The target is an MPN domain-containing protein from Thermofilum.

Target sequence: MNLQIDHSVVPIVKIYVLRLSREAYLDLYHHISEKYPLEACGILLGRIENGIAIVTRILPLRNIKESRTEFWIDEKEWIGKILEAQKQGLEYIGLYHSHPDAEPLPSPSDRHRMLECPGEVWLIVGYSPSSLTMAAYRVGDDGYSLLSLQVQKSI

Starting binder sequence: MTYEDYVLLFFKENRGKSSSFRRKLIAKFLRFYNSIDKSDPNVDEAFHRFYQLVKRKGGRFFFRRR

Here is the predicted structure of the unmutated complex.
Amino acid sequence: MNLQIDHSVVPIVKIYVLRLSREAYLDLYHHISEKYPLEACGILLGRIENGIAIVTRILPLRNIKESRTEFWIDEKEWIGKILEAQKQGLEYIGLYHSHPDAEPLPSPSDRHRMLECPGEVWLIVGYSPSSLTMAAYRVGDDGYSLLSLQVQKSI
Amino acid sequence: MTYEDYVLLFFKENRGKSSSFRRKLIAKFLRFYNSIDKSDPNVDEAFHRFYQLVKRKGGRFFFRRR
């Protein structure tokens, strides 16, 4: 008797680096600063190539909680924006959100939510008017790990 | 049917499920989309087969789940 193997397995592509283009970084900065002191969130888009997730676009999402400490997204807005970006040849890389006046470390809520969606990249941005810090995480089956982060700012 | 058609059909068929359930399954579609060669002339058939596999998953391997 042959037992059936689960055929739904899709390998998680290995990623070691998150790279933000200058345009993506500037758009990210503008969105996060505009929403401060509320948590901002959105979509990371670009391509994945040779272990590098290259973010060339971001798309803001409405944080339906309107909170300093949590973010929640409308799933229809989320998938609709992804589908439109895919028509333009962009790949979905993951999500970003901000931590107003706090470090870019995953909160307990962030950790639980990250582990539900293996294969995504999460970019967390600690922001205040005087300081911007960032950390990127790759979610796997058993946890998450810090990614090397490259940012192409001005000039 | 195209990839977009299958994603939208998934939302329609699963309106009664939780948002977390839908997000987890859509994430599988997104990983699959990223993993395939979109220039392959059989790409729509690949999405169809993947959609059918996702639909079947929850009920067909009870013996394996131990």
């Amino acid at each position: 008797m042959n037992l059936q193997i689960d055929h739904s397995v899709v390998p998680i592509v290995k990623i070691y680096v998150l790279r933000l283009s200058r345009e993506a970084y500037l758009d990210l900065y503008h969105h996060i600063s505009e929403k401060y002191p509320l948590e901002a969130c959105g979509i990371l888009l670009g391509r994945i190539e040779n272990g590098i997730a290259i973010v060339t676009r971001i798309l803001p999402l409405r944080n339906i909680k309107e909170s300093r400490t949590e973010f929640w997204i409308d799933e229809k807005e989320w998938i609709g924006k992804i589908l439109e970006a895919q028509k333009q040849g962009l790949e979905y890389i993951g999500l970003y959100h901000s931590h107003p006046d706090a470090e870019p470390l995953p909160s307990p809520s962030d950790r639980h939510r990250m582990l539900e969606c293996p294969g995504e990249v999460w970019l967390i941005v600690g922001y205040s008017p005087s300081s911007l810090t960032m950390a990127a995480y790759r979610v796997g089956d058993d946890g998450y790990s810090l990614l090397s982060l490259q940012v192409q700012k001005s000039i | 049917m195209t990839y977009e058609d299958y994603v939208l059909l998934f939302f329609k068929e699963n309106r009664g499920k939780s948002s977390s359930f839908r997000r987890k399954l859509i994430a599988k579609f997104l990983r699959f989309y990223n993993s395939i060669d979109k220039s392959d002339p059989n790409v729509d058939e690949a999405f169809h087969r993947f959609y059918q596999l996702v639909k079947r998953k929850g009920g067909r391997f009870f013996f394996r789940r131990r």

All structures and binding effects described here come from computation, not experiment.

## Mutant 1

The binder carries E4→V + R60→Y. E4 lies against target L83 and forms a salt bridge with K87, while R60 has no stable contact. The pair is predicted to hurt binding, and the parent is kept. The mutant cannot be placed reliably. Valine cannot pair with lysine, which may contribute.

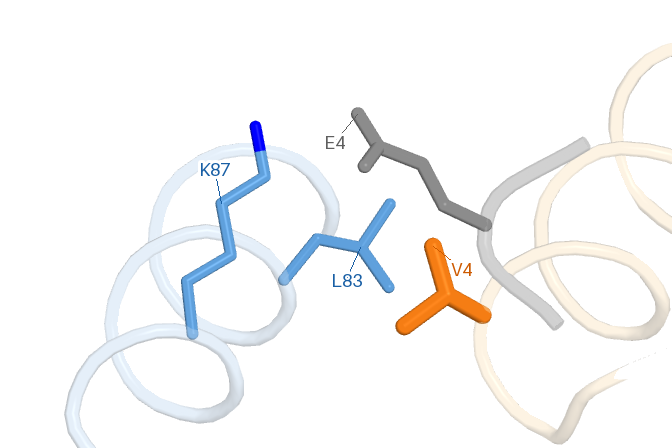
E4→V near target L83 and K87, with the old side chain gray, the new one orange and target residues blue. Only one of the repeated predictions is pictured each time, with dashes for its possible hydrogen bonds; the text counts only contacts that most of the models share.

## Mutant 2

In F50→V + F61→M, F50 grazes target S8 and V10, and F61 has no lasting partner. The target is expected to be bound less well than by the parent, which stays. The binding mode is uncertain, and such sparse contacts do not explain the loss.

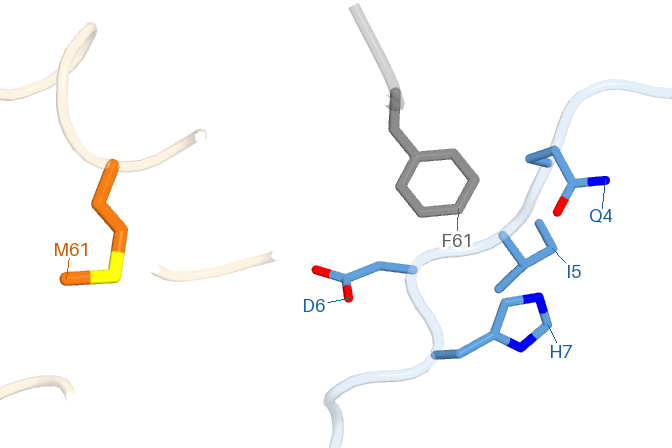
F61→M, overlaid on the parent's pose, near target Q4, I5, D6 and H7.

## Mutant 3

E4→I + Y33→W + F61→Q replaces the partner of target L83 and K87, a tyrosine resting on target Q86, and the unengaged F61. Predicted affinity falls sharply, so the mutations are dropped. No dependable pose emerges. Losing the salt bridge or enlarging the ring could each be responsible.

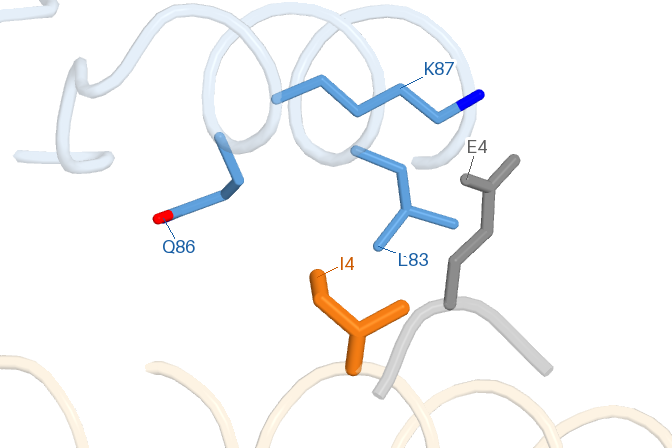
E4→I near target L83, Q86 and K87.

## Mutant 4

Y3→K + V7→Y alters the first helix, where Y3 meets target L83 and Q86, and V7 meets I79 and L83. The modelled binder holds the target far less avidly and is set aside. Its placement is unresolved. Charge or extra bulk may fit poorly against this largely nonpolar patch.

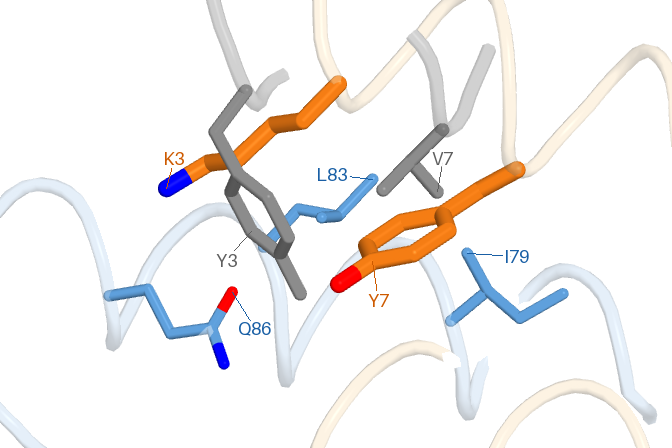
V7→Y and Y3→K near target I79, L83 and Q86.

## Mutant 5

A27→L enlarges a second-helix residue that only brushes target C117. The mutation is predicted to help binding, and this mutant becomes the parent.

The pose shifts, and L27 contacts target W78, Y92, C117 and E120. Binder N34 gains a hydrogen bond to target E91, while binder L30 leaves W78. Leucine probably fills a partly aromatic hollow that alanine left open.

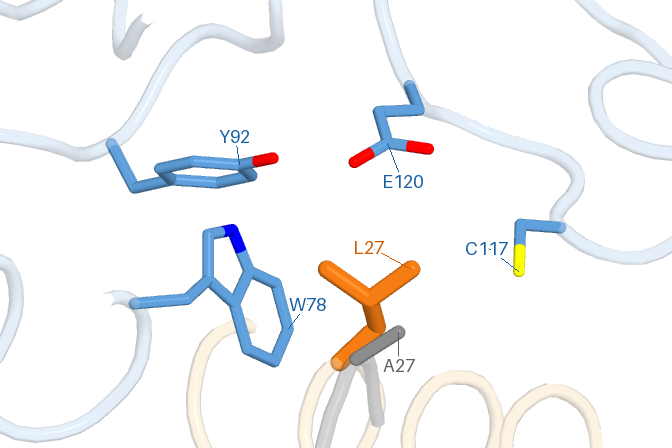
A27→L among target W78, Y92, C117 and E120.

## Mutant 6

In R49→W + R64→K, R49 skims target residues N2 to I5, and R64 has no stable contact. The target is expected to be bound better, and both mutations are retained. Neither new side chain engages it steadily. Binder R31 gains a hydrogen bond to the backbone of target V10, but other contacts disappear, leaving the cause unclear.

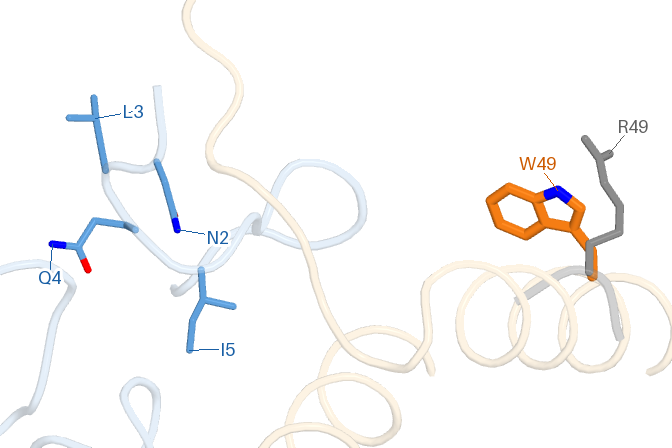
R49→W near target N2, L3, Q4 and I5.

## Mutant 7

Before L30→F + F32→Y + L53→I, L30 touches target I82 and Y92, F32 touches V10, and L53 has no steady partner. Computed affinity is essentially unchanged, and the parent stays.

F30 additionally reaches target W78, Y32 hydrogen-bonds to H7, and I53 grazes H7 and S8. These gains may be offset as binder R23 loses target W72 and binder K24 loses E116 and C117.

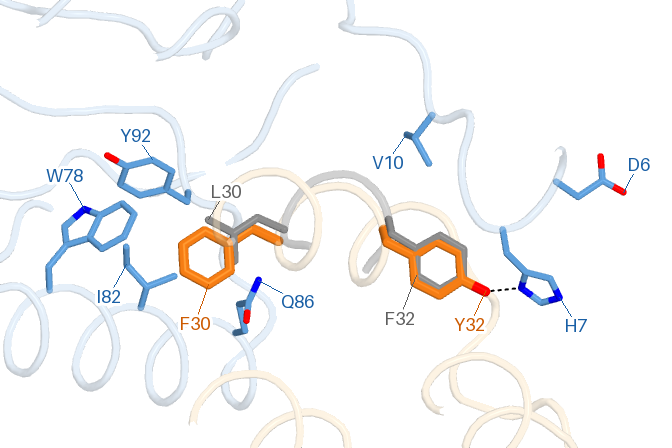
L30→F and F32→Y with target H7, V10, W78, I82 and Y92.

## Mutant 8

F32→L + S35→E replaces the ring against target V10 and a serine without stable contacts. The modelled binder grips less avidly and is not kept. L32 only brushes target I5, and E35 finds no partner. Hydrogen bonds from binder R31 and N34 to target V10 and E91 vanish. Losing the ring may loosen this region.

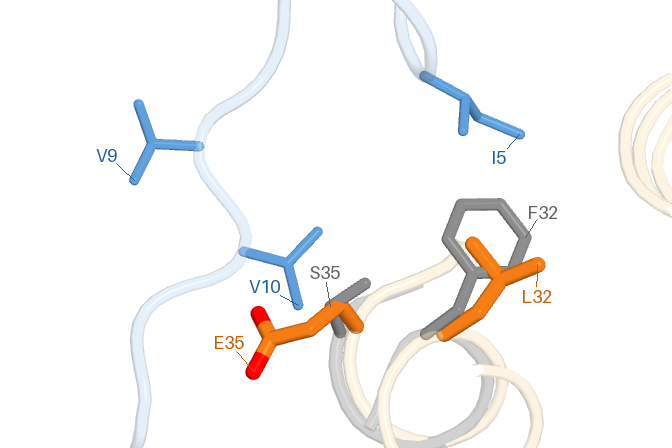
F32→L and S35→E near target I5, V9 and V10.

## Mutant 9

E4→A + S19→A + R23→N affects a polar network. E4 pairs with target K87, S19 hydrogen-bonds to E75, and R23 pairs with E120 while lying along W72, W78 and C117. The combination is predicted to hurt binding severely and is discarded. No reliable pose remains, plausibly because the shorter, neutral side chains cannot maintain those links.

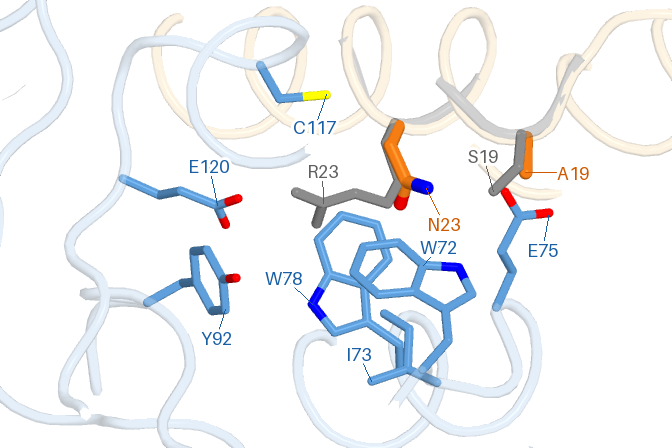
R23→N and S19→A, overlaid on the parent's pose, near target W72, E75, W78, C117 and E120.

## Mutant 10

In Y3→Q + K24→Y, Y3 contacts target L83 and hydrogen-bonds to Q86, while K24 contacts E116 and C117. The target is expected to be bound less well, so the parent stands.

In a shifted pose, Q3 keeps only target L83, and Y24 lies against C117 and P118. Binder L30 loses target I82 and Y92, suggesting poorer packing at the center.

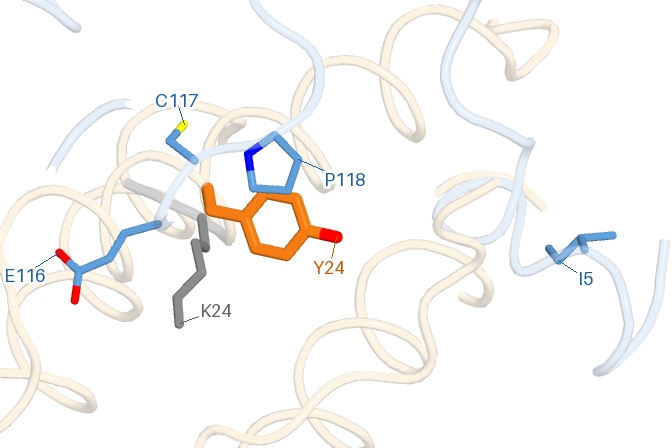
K24→Y near target E116, C117 and P118.

## Mutant 11

F11→Y + F61→L + R65→E changes a ring touching target E75, K76 and I79, plus two residues without steady contacts. Predicted affinity improves, making this the new parent.

The pose shifts, and Y11 retains target E75 and K76. L61 meets target S8, while E65 lies against I12 and K14 and forms a salt bridge with R138. The charge reversal plausibly suits this basic patch, though its effect is not isolated.

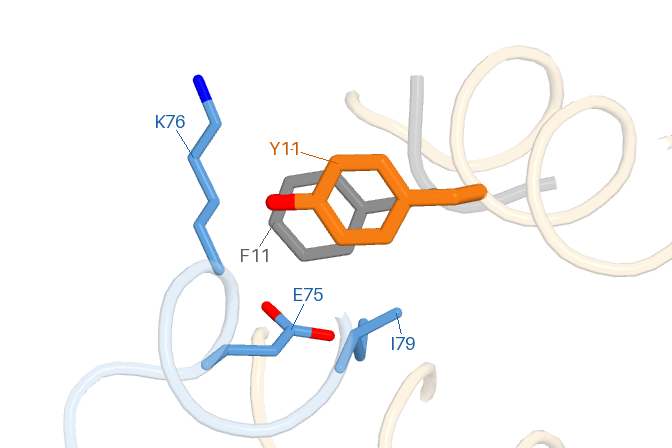
F11→Y near target E75, K76 and I79.

## Mutant 12

F32→T replaces a ring that now just grazes target V10. The modelled binder is far less avid, and F32 is kept.

T32 has no stable contact, and binder L30 and N34 both lose target Y92. The ring's slight contact hardly explains so large an effect. It may support the binder's own packing, and threonine also favors helices less.

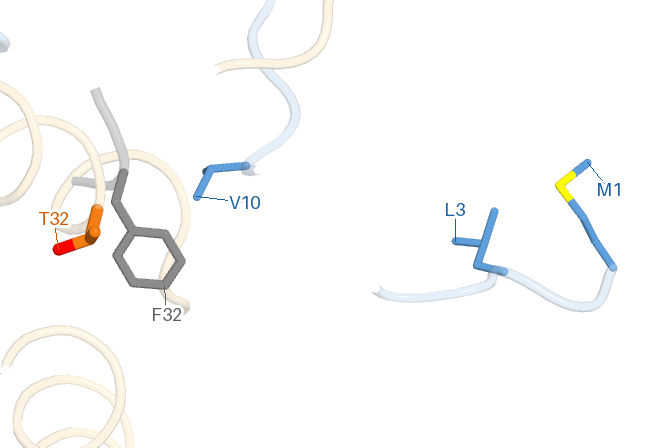
F32→T near target M1, L3 and V10.

## Mutant 13

In K12→E + I26→V + R66→V, K12 is unengaged, I26 touches target W78, and the R66 backbone hydrogen-bonds to target I12 and K14. Little change in binding is predicted, and the parent stays.

E12 pairs with target K76, V26 contacts W78 and I79, and V66 touches P11 while keeping the bond to I12. Binder E4 and R22 lose their salt bridges, so gains and losses may cancel.

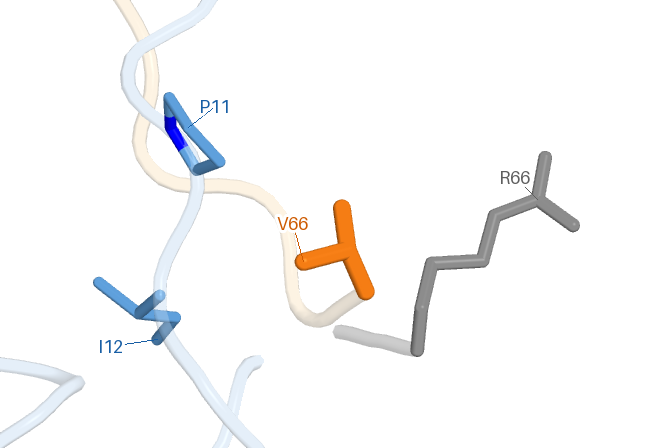
R66→V near target P11 and I12.

## Mutant 14

Before R23→W + L30→E + F63→L, R23 pairs with target E120 beside W72, W78 and C117. L30 contacts target W78, I82 and Y92, and F63 contacts V10 and I12. The target is expected to be bound much less well, and the mutant is dropped. Its pose is undetermined. Removing the salt bridge and placing an acid against nonpolar residues are both plausible causes.

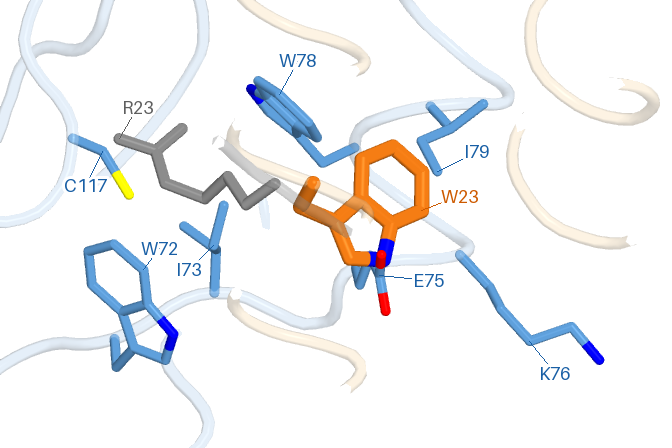
R23→W, overlaid on the parent's pose, near target W72, E75, W78 and C117.

## Mutant 15

In L30→I + S35→Y + F62→K, L30 touches target W78, I82 and Y92, S35 brushes I12, and the F62 backbone hydrogen-bonds to S8 and V10. Computed affinity rises, and all three mutations carry forward.

I30 keeps target I82 and Y92, Y35 lies against I5 and P11, and K62 only skims S8. The nonpolar surface covered by tyrosine may outweigh the lost contacts, but no mutant tests it alone.

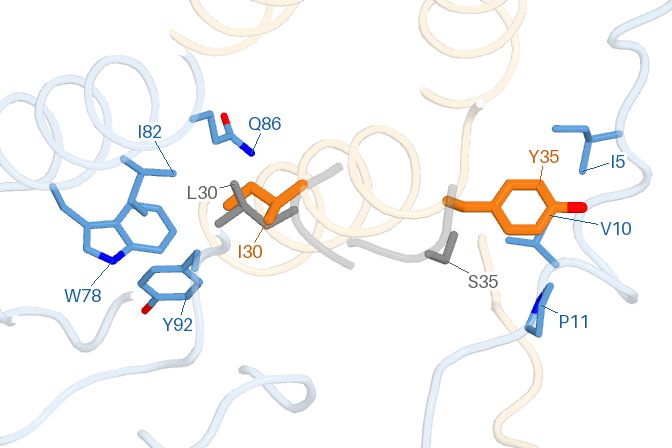
L30→I and S35→Y with target I5, P11, W78, I82 and Y92.

## Mutant 16

S20→D + K24→R changes a serine touching target E116 and a lysine grazing E116 and C117. The modelled binder holds the target more avidly, and both mutations are retained.

R24 forms a salt bridge with target E116 and hydrogen-bonds to its backbone. D20 contacts target E116 and C117, bringing like charges together. Arginine's interactions may outweigh that repulsion.

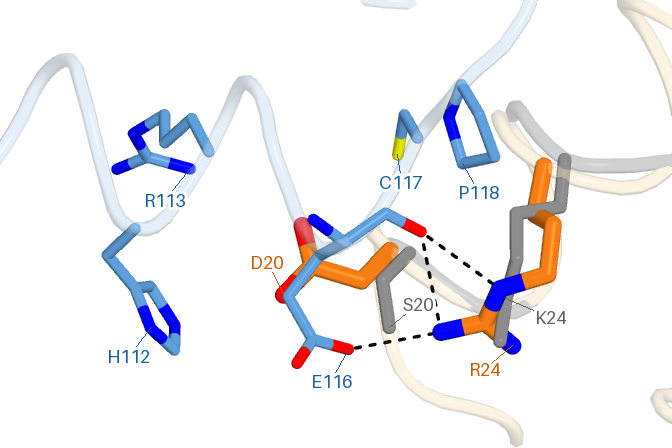
S20→D and K24→R near target R113, E116 and C117.

## What the predictions favor

Mutant 16 is the best design, with a confidently modelled interface and far better predicted binding than the starting binder.

Final sequence: MTYEDYVLLFYKENRGKSSDFRRRLILKFIRFYNYIDKSDPNVDEAFHWFYQLVKRKGGRLKFKER

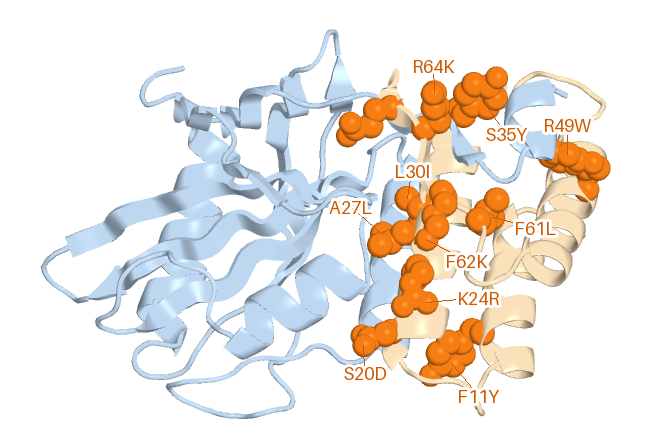
The final complex, with the target pale blue, the binder pale orange and side chains that differ from the start as orange spheres.

The predictions favor nonpolar side chains against target W78, I82 and Y92. Leucine at binder position 27 is the only gain traced to a single mutation. Position 30 accommodates leucine, isoleucine or phenylalanine. Binder Y3, V7, L8 and Y11 cover the target helix around I79 and L83, and Y35 covers target I5 and P11. Position 32 appears to need an aromatic ring.

Complementary charges surround this core: binder E4, R22, R23, R24 and E65 pair with target K87, E75, E120, E116 and R138, respectively. Binder residues 62 to 66 form a strand whose backbone bonds to the target between S8 and K14, with F63 against target V10 and I12.

The clearest change to avoid is threonine at binder position 32. Replacing Y3, E4 or R23, or placing an acid at 30, also accompanies weaker predicted binding, although each was tried only alongside other mutations.